The target was a bacterial NTP pyrophosphohydrolase.

Target sequence: METRRSARLVIVDEDGRLLLFRYHDEHHAPFWATPGGELLPGESYLDAARRELREETGLNLQIGRLVEERDAVYAVARSTPARWLETYFLVHAPAQPAIRRDGWTEEENATITDWKWWRAEEMREQPACVFKPEWLPALLERLRS

Starting minibinder sequence: MIKTYILEIDGIKAIVEIDVDDPDNFVVEVDEPGAEEVLLKVFDALEEKFGVNFDEYREQRKQ

Here is the predicted structure of the unmutated complex.
């Protein structure tokens, strides 16, 4: 089974809100997930986190500490199953900074339909499966305390 | 219509999204080390429920 690696960005603003992107494609009901993406050849997780922050949000912020890791297997229609190893980095942001999409790839422009700065309270009111991974609300709660 | 099913197999959670009108359109996600055996059991369950065939994915796993 192929192993793939991604860096994810847990971007929290001054008011304790988490930035998530809304994804919709032919295989998923719409869901919310952190910004981030797969490592390029030769990149560390930290290198990828810096690149993805700039490309997906346009923000110029320091990448903080590792706050979570994920090891998951995905089997998607018409694709070979893959193991994903994901590393989540904390990023502190000012209150709801403007997000720039001019660095998005063609696929991102096709599949990302919205973004939102979520409060933990709002996340708790949603079904857990709306967030990928489903533990994102618990992570935000942990980071606020 | 895409429906989400949460299965627990051998104490491991699997999340399945599948188009009940076109069950060849699916995603299966398993969050745990050693999840490959659980994935195969998920395929068995989906074949039983929807009458679809996952042998292509089983064969790719062997390579």
């Amino acid at each position: 089974m192929e192993t793939r690696r991604s860096a994810r960005l847990v971007i929290v603003d001054e008011d304790g809100r988490l930035l998530l992107f809304r994804y919709h494609d032919e295989h998923h009901a719409p869901f919310w997930a952190t910004p981030g993406g797969e490592l390029l050849p030769g990149e560390s997780y930290l290198d990828a986190a810096r690149r993805e922050l700039r490309e997906e949000t346009g923000l110029n912020l320091q990448i903080g500490r590792l706050v979570e890791e994920r090891d998951a297997v995905y089997a998607v229609a018409r694709s070979t199953p893959a193991r994903w190893l994901e590393t989540y980095f904390l990023v502190h942001a000012p209150a709801q900074p403007a997000i720039r999409r001019d660095g998005w790839t063609e696929e991102e422009n096709a599949t990302i339909t919205d973004w939102k700065w979520w409060r933990a309270e709002e996340m708790r009111e949603q079904p857990a499966c709306v967030f990928k991974p489903e533990w994102l609300p618990a992570l935000l709660e942990r980071l606020r305390s | 219509m895409i429906k989400t099913y949460i299965l627990e197999i051998d104490g491991i959670k699997a999340i399945v999204e599948i188009d009940v009108d076109d069950p060849d359109n699916f995603v299966v996600e398993v969050d745990e080390p050693g999840a490959e055996e659980v994935l195969l059991k998920v395929f068995d369950a989906l074949e039983e429920k929807f009458g679809v065939n996952f042998d292509e994915y089983r064969e790719q796993r062997k390579q």

All structures and outcomes described here were predicted by a structural model and have not been verified experimentally.

## Mutant 1: V27F+V28W

Both substitutions lay in binder strand 3, where V27 rested against target H27, H28 and V76, and V28 paired its backbone with target A75. Predicted affinity was about the same as for the starting design. F27 kept target H28 but exchanged H27 and V76 for Y74 and A75, while W28 kept the pairing and spread over target V73, Y74, A75 and P81. The added aromatic surface apparently brought no net benefit.

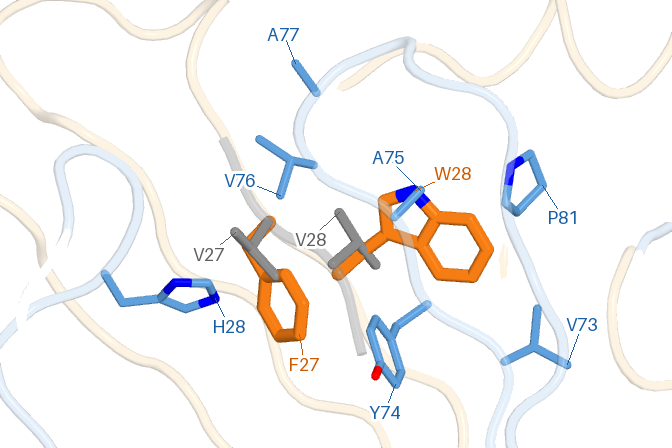
V27F+V28W near target H28, V73 to A77 and P81, with old side chains in gray, new ones in orange and target residues in blue. Dashes in these pictures mark polar contacts in a single prediction; the discussion ignores those that don't recur across predictions.

## Mutant 2: V30Y

V30, further along strand 3, formed a backbone hydrogen bond with target V73. With tyrosine there, the design was predicted to bind about as well as the start. The ring added packing against V73, perhaps offset by binder F26 losing target V76 and binder F43 losing target A75.

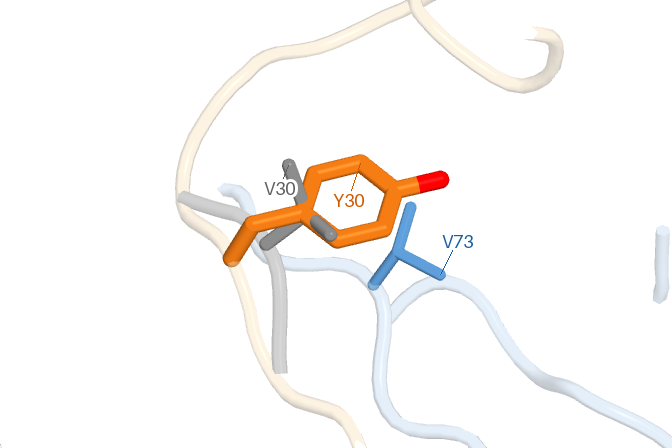
V30Y beside target V73.

## Mutant 3: I15E+E17D

In strand 2, I15 only grazed target E134, whereas E17 touched target H28, hydrogen-bonded to the A29 backbone and formed a salt bridge with K132. The modelled interaction was about as strong as before. Both new carboxylates paired with target K132, but binder E29 lost that partner and E15 sat near the negative charge of target E134, so gains and costs may have cancelled.

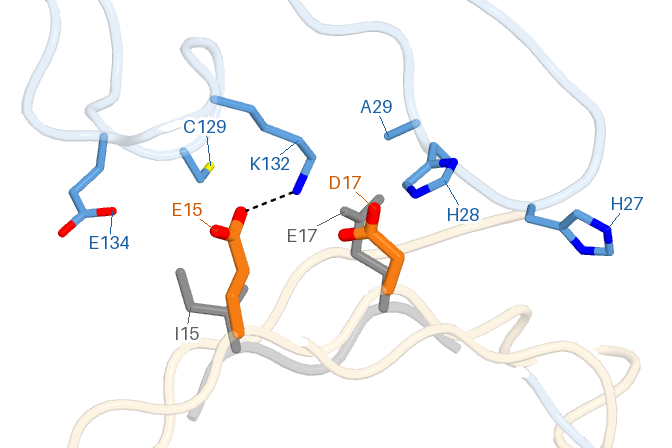
I15E+E17D with target H28, A29, K132 and E134.

## Mutant 4: E32Q

The binder loop residue E32 made only marginal contact with target D71. Removing its charge left predicted affinity essentially unchanged. Q32 formed a backbone hydrogen bond with D71, which seemed to add little.

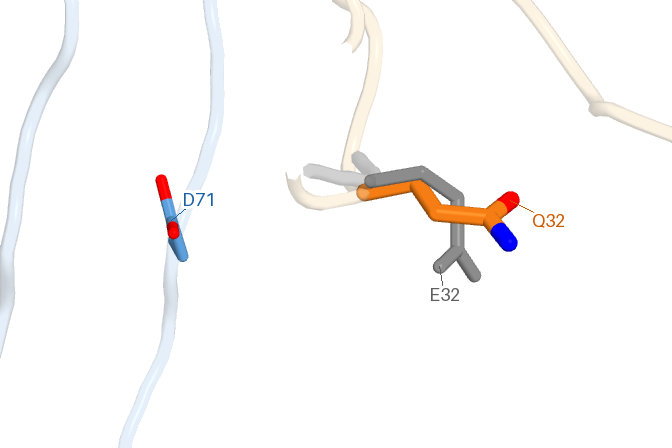
E32Q beside target D71.

## Mutant 5: T4Y

T4, in strand 1, had no consistent contact with the target. The tyrosine mutant was expected to bind much like the start. Y4 reached target C129, a gain possibly balanced by the loss of the salt bridge between binder E29 and target K132.

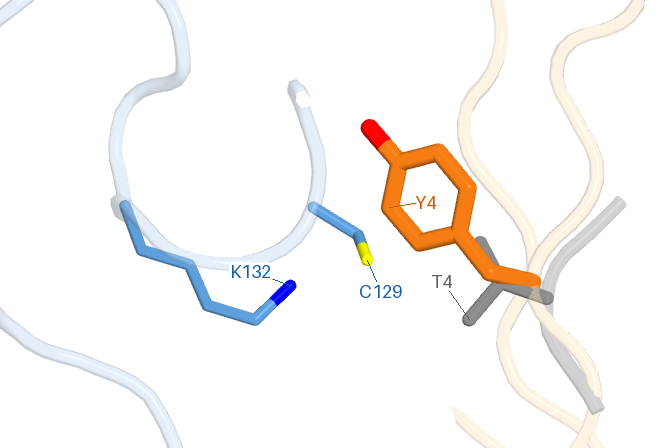
T4Y with target C129 and K132.

## Mutant 6: F43Y

F43, in helix 1, lay against target A75. Adding a hydroxyl made no appreciable difference to predicted affinity. Y43 only brushed target A75 and P81, but binder E56 and Q60 picked up contacts with target R78, which may have compensated.

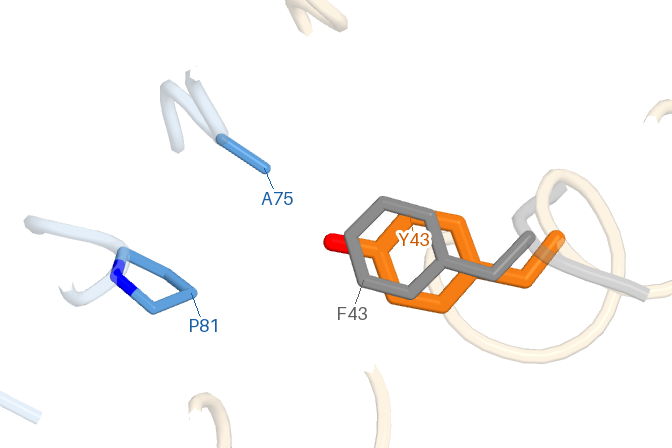
F43Y with target A75 and P81.

## Mutant 7: V27M

Methionine replaced the strand 3 valine that contacted target H27, H28 and V76. The modelled interaction became neither stronger nor weaker. M27 traded target H27 for Y74, while binder E29 lost its polar bonds to target Y74 and K132, suggesting that the longer chain fitted at a neighbour's expense.

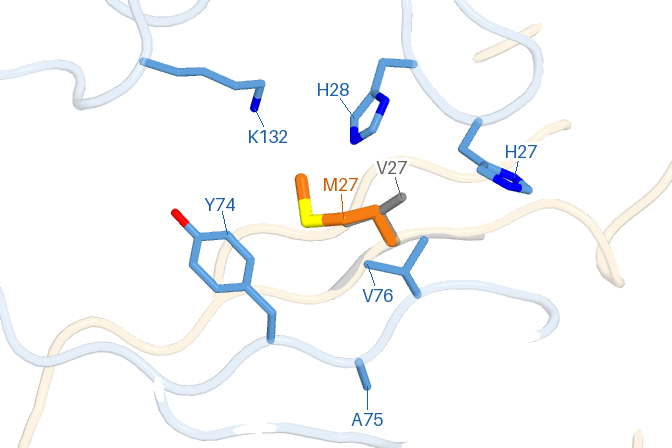
V27M among target H27, H28, Y74, V76 and K132.

## Mutant 8: E17K

This substitution reversed the charge of E17, which engaged target H28, A29 and K132. The mutant was predicted to bind worse than the start. It could not be placed reliably on the target, so its contacts were unknown, but repulsion from target K132 was a plausible cause.

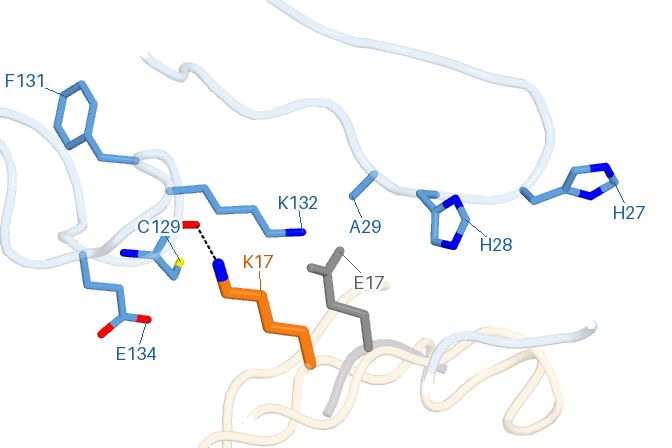
E17K with target H28, A29, K132 and E134.

## Mutant 9: E36M

E36, in helix 1, leaned on target M1. Predicted affinity held steady with methionine in its place. M36 touched the same residue, suggesting that this contact did not depend on charge.

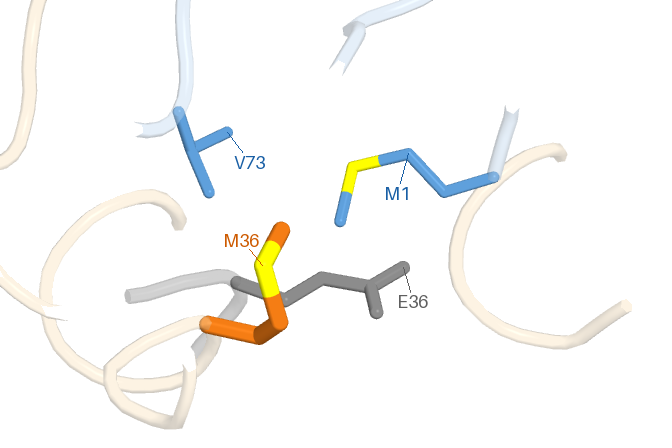
E36M with target M1 and V73.

## Mutant 10: V27D+D31Q

V27 sat against target H27, H28 and V76, and the binder loop residue D31 formed a salt bridge with target R70. Changing both gave lower predicted affinity than the start, and no dependable binding geometry emerged. Burying a carboxylate at position 27 or removing the charge facing R70 could each have been responsible.

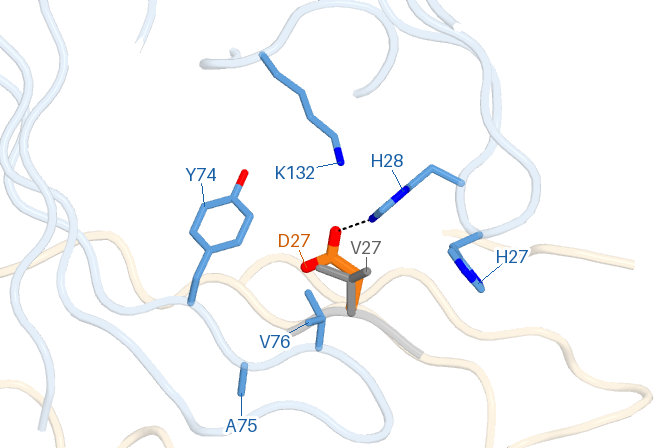
V27D with target H27, H28, Y74 and V76.

## Mutant 11: E17D+V27A

These substitutions shortened two side chains that shared target H28: E17, which also bonded to target A29 and K132, and V27, which also touched target H27 and V76. Predicted affinity was far higher than for the start, and this became the best design so far. Both new residues still touched H28, and D17 kept the K132 salt bridge. Binder I2, T4 and R61 gained contacts with target A29, C129 and P81, respectively. Together, the smaller side chains may have let the binder settle closer.

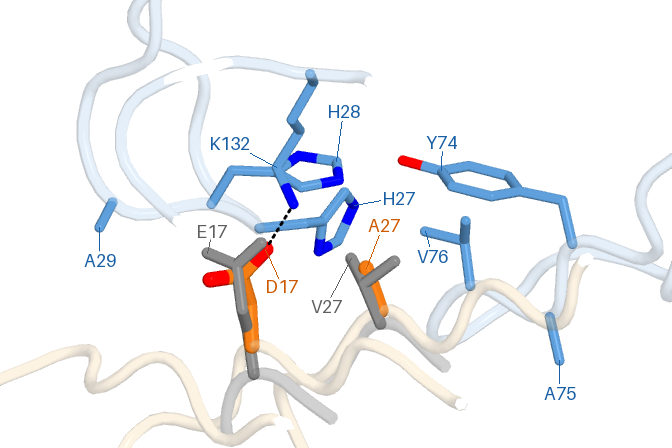
E17D+V27A with target H27, H28, A29, V76 and K132.

## Mutant 12: D17E

D17, which contacted target H28 and K132, was returned to glutamate while A27 was kept. The modelled interaction got weaker than in mutant 11. E17 regained its hydrogen bond to the target A29 backbone, but binder T4 lost target C129 and binder Q63 lost target M1. Aspartate therefore contributed when paired with A27, probably because its shorter reach suited the fit.

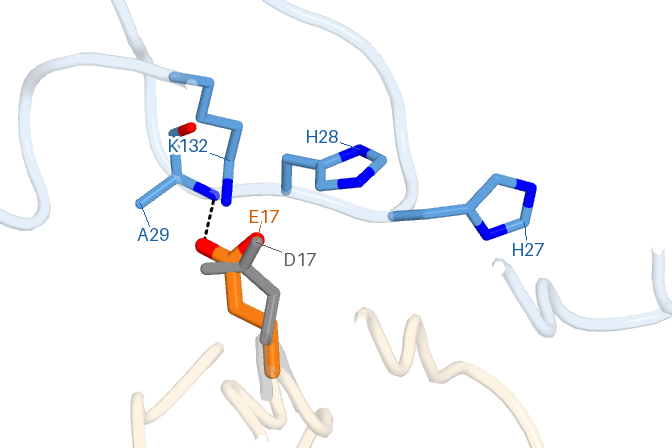
D17E with target H27, H28, A29 and K132.

## Mutant 13: I2Y

I2, in strand 1, lay along target H27, H28 and A29. Tyrosine here was expected to make a far weaker binder than mutant 11. Y2 kept those contacts and added a hydrogen bond to the target E26 backbone, but binder Q60 and Q63 lost target T80 and M1, respectively. The bulky ring may have tilted the binder, lifting its C-terminal end.

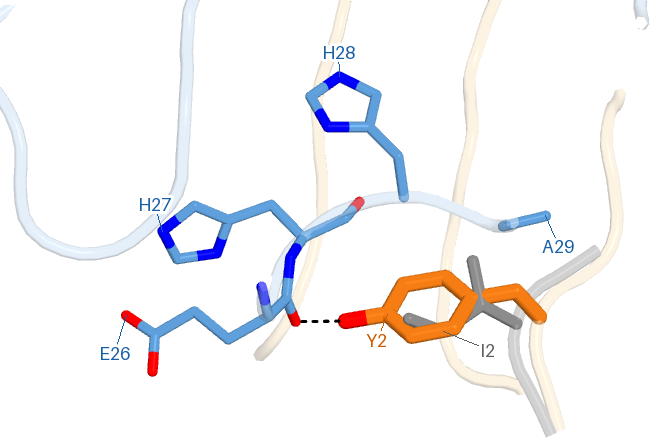
I2Y against target E26, H27, H28 and A29.

## Mutant 14: V30I

Isoleucine replaced V30, the strand 3 backbone partner of target V73. The mutant was predicted to bind better than mutant 11 and became the best design so far. I30 made the same backbone bond, so its own contacts did not explain the gain. Neighbouring D31 gained a hydrogen bond to target W135 and no longer sat near the like charge of target E134, which may have outweighed the loss of the salt bridge between binder D17 and target K132.

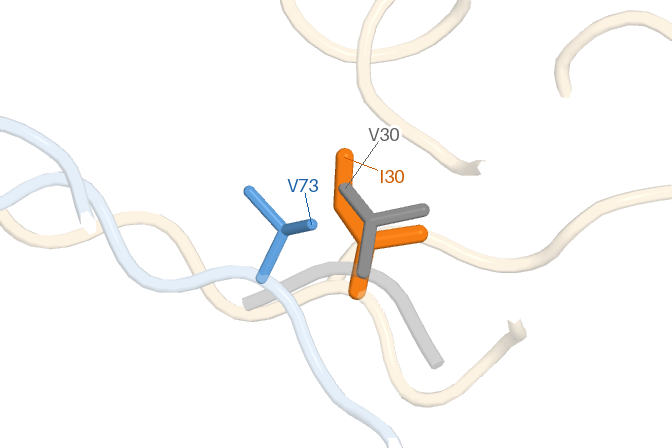
V30I beside target V73.

## Mutant 15: T4D

In mutant 14, binder T4 touched target C129. Predicted affinity was much lower with aspartate there. D4 still reached C129, but binder D31 was again close to target E134, and binder Y57 lost target P81. Since tyrosine had been tolerated in the starting design, charge was a likelier problem than size.

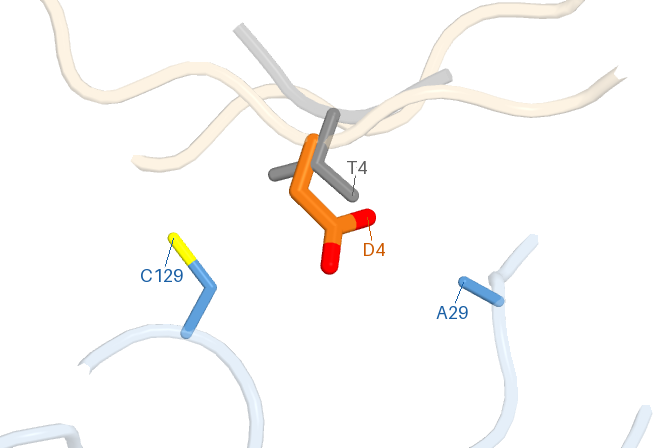
T4D with target A29 and C129.

## Mutant 16: N25H

N25, in the loop before strand 3, hydrogen-bonded to target H27 and the backbone of target E26. Histidine made the modelled interaction far weaker than in mutant 14. H25 lost those bonds and merely skimmed target E26, H27 and A77, probably because its ring could not reproduce the geometry of the amide.

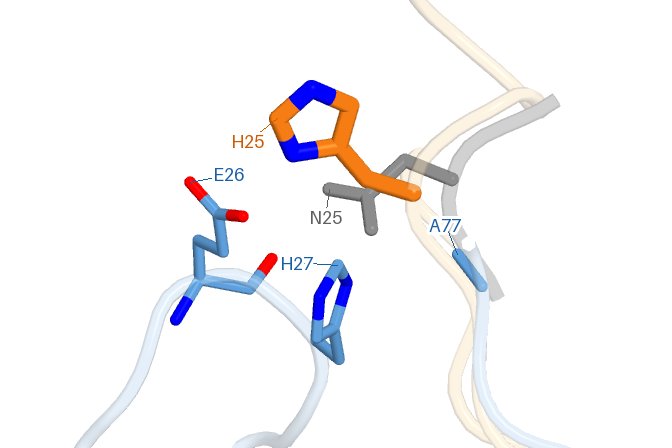
N25H with target E26, H27 and A77.

## Mutant 17: V28I

V28 met target A75 through backbone hydrogen bonding. The isoleucine mutant was expected to be a stronger binder than mutant 14 and replaced it as the best design so far. I28 kept the pairing and also packed against A75, while binder A27 gained target H27 and binder R61 bonded to the backbone of target M1. The extra carbon likely filled space beside the paired strands.

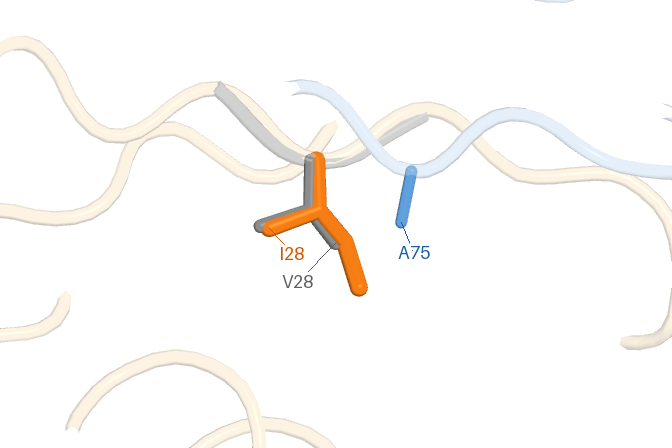
V28I beside target A75.

## Mutant 18: D17N+Y57S

D17 touched target H28 and bonded to the A29 backbone, while binder Y57, in helix 2, covered target A77 and P81 and bonded to the R78 backbone. The double mutant was predicted to bind far worse than mutant 17. N17 preserved the aspartate's contacts, whereas S57 made no lasting contact. This pointed to the missing tyrosine, although an effect of the lost charge could not be excluded.

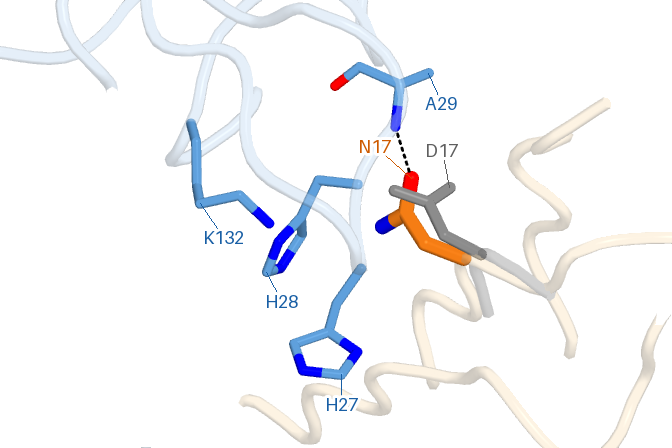
D17N with target H27, H28, A29 and K132.

## Mutant 19: F43Y

F43, still against target A75, was changed to tyrosine, this time in mutant 17. Predicted affinity was lower, in contrast to the neutral result in mutant 6. Y43 again scarcely reached target A75 and P81, and binder F26, E32 and Y57 lost contacts with target A75, D71 and A77, respectively. This interface may have had less room to adjust to the hydroxyl.

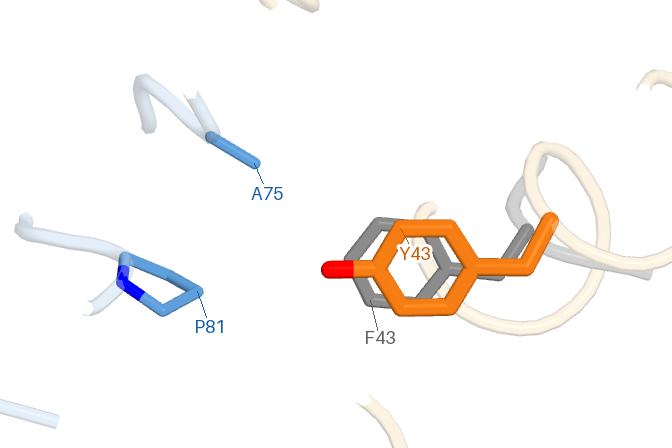
F43Y near target A75 and P81.

## The best design and the target's preferences

The best design overall was mutant 17, carrying E17D+V27A+V28I+V30I. Its interface was modelled with confidence, and its predicted affinity was far higher than that of the start.

Final sequence: MIKTYILEIDGIKAIVDIDVDDPDNFAIEIDEPGAEEVLLKVFDALEEKFGVNFDEYREQRKQ

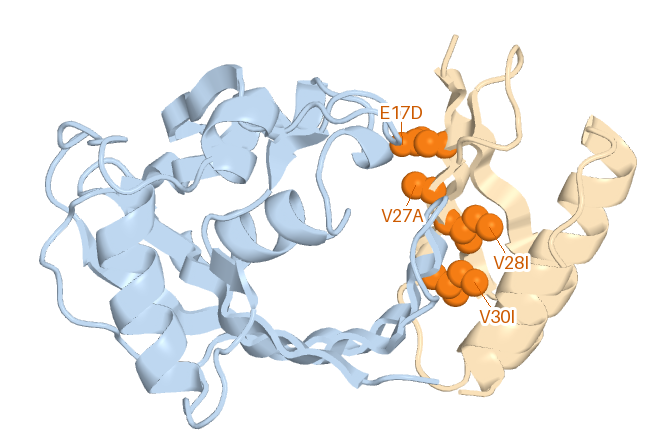
The final complex, with the target in pale blue, the binder in pale orange and side chains that differ from the start as orange spheres.

The predictions favored a binder that paired edge to edge with the target strand, with backbone bonds from binder positions 26, 28, 30 and 32 to target A77, A75, V73 and D71. Isoleucine suited positions 28 and 30, whereas mutants with large aromatics there showed no predicted gain. Acidic binder residues E29 and D31 met target R70, and E29 also met target K132. Against the target loop from E26 to A29, the model preferred compact binder residues: isoleucine at 2, a hydrogen-bonding asparagine at 25, and aspartate at 17 combined with alanine at 27. From the binder helices, F43 and Y57 supplied aromatic packing on target A75, A77 and P81.

The predictions argued against tyrosine at binder position 2, aspartate at 4, lysine at 17, histidine at 25 and, in the final design, tyrosine at 43. They also disfavored V27D+D31Q and D17N+Y57S, although neither pair was separated into its individual effects.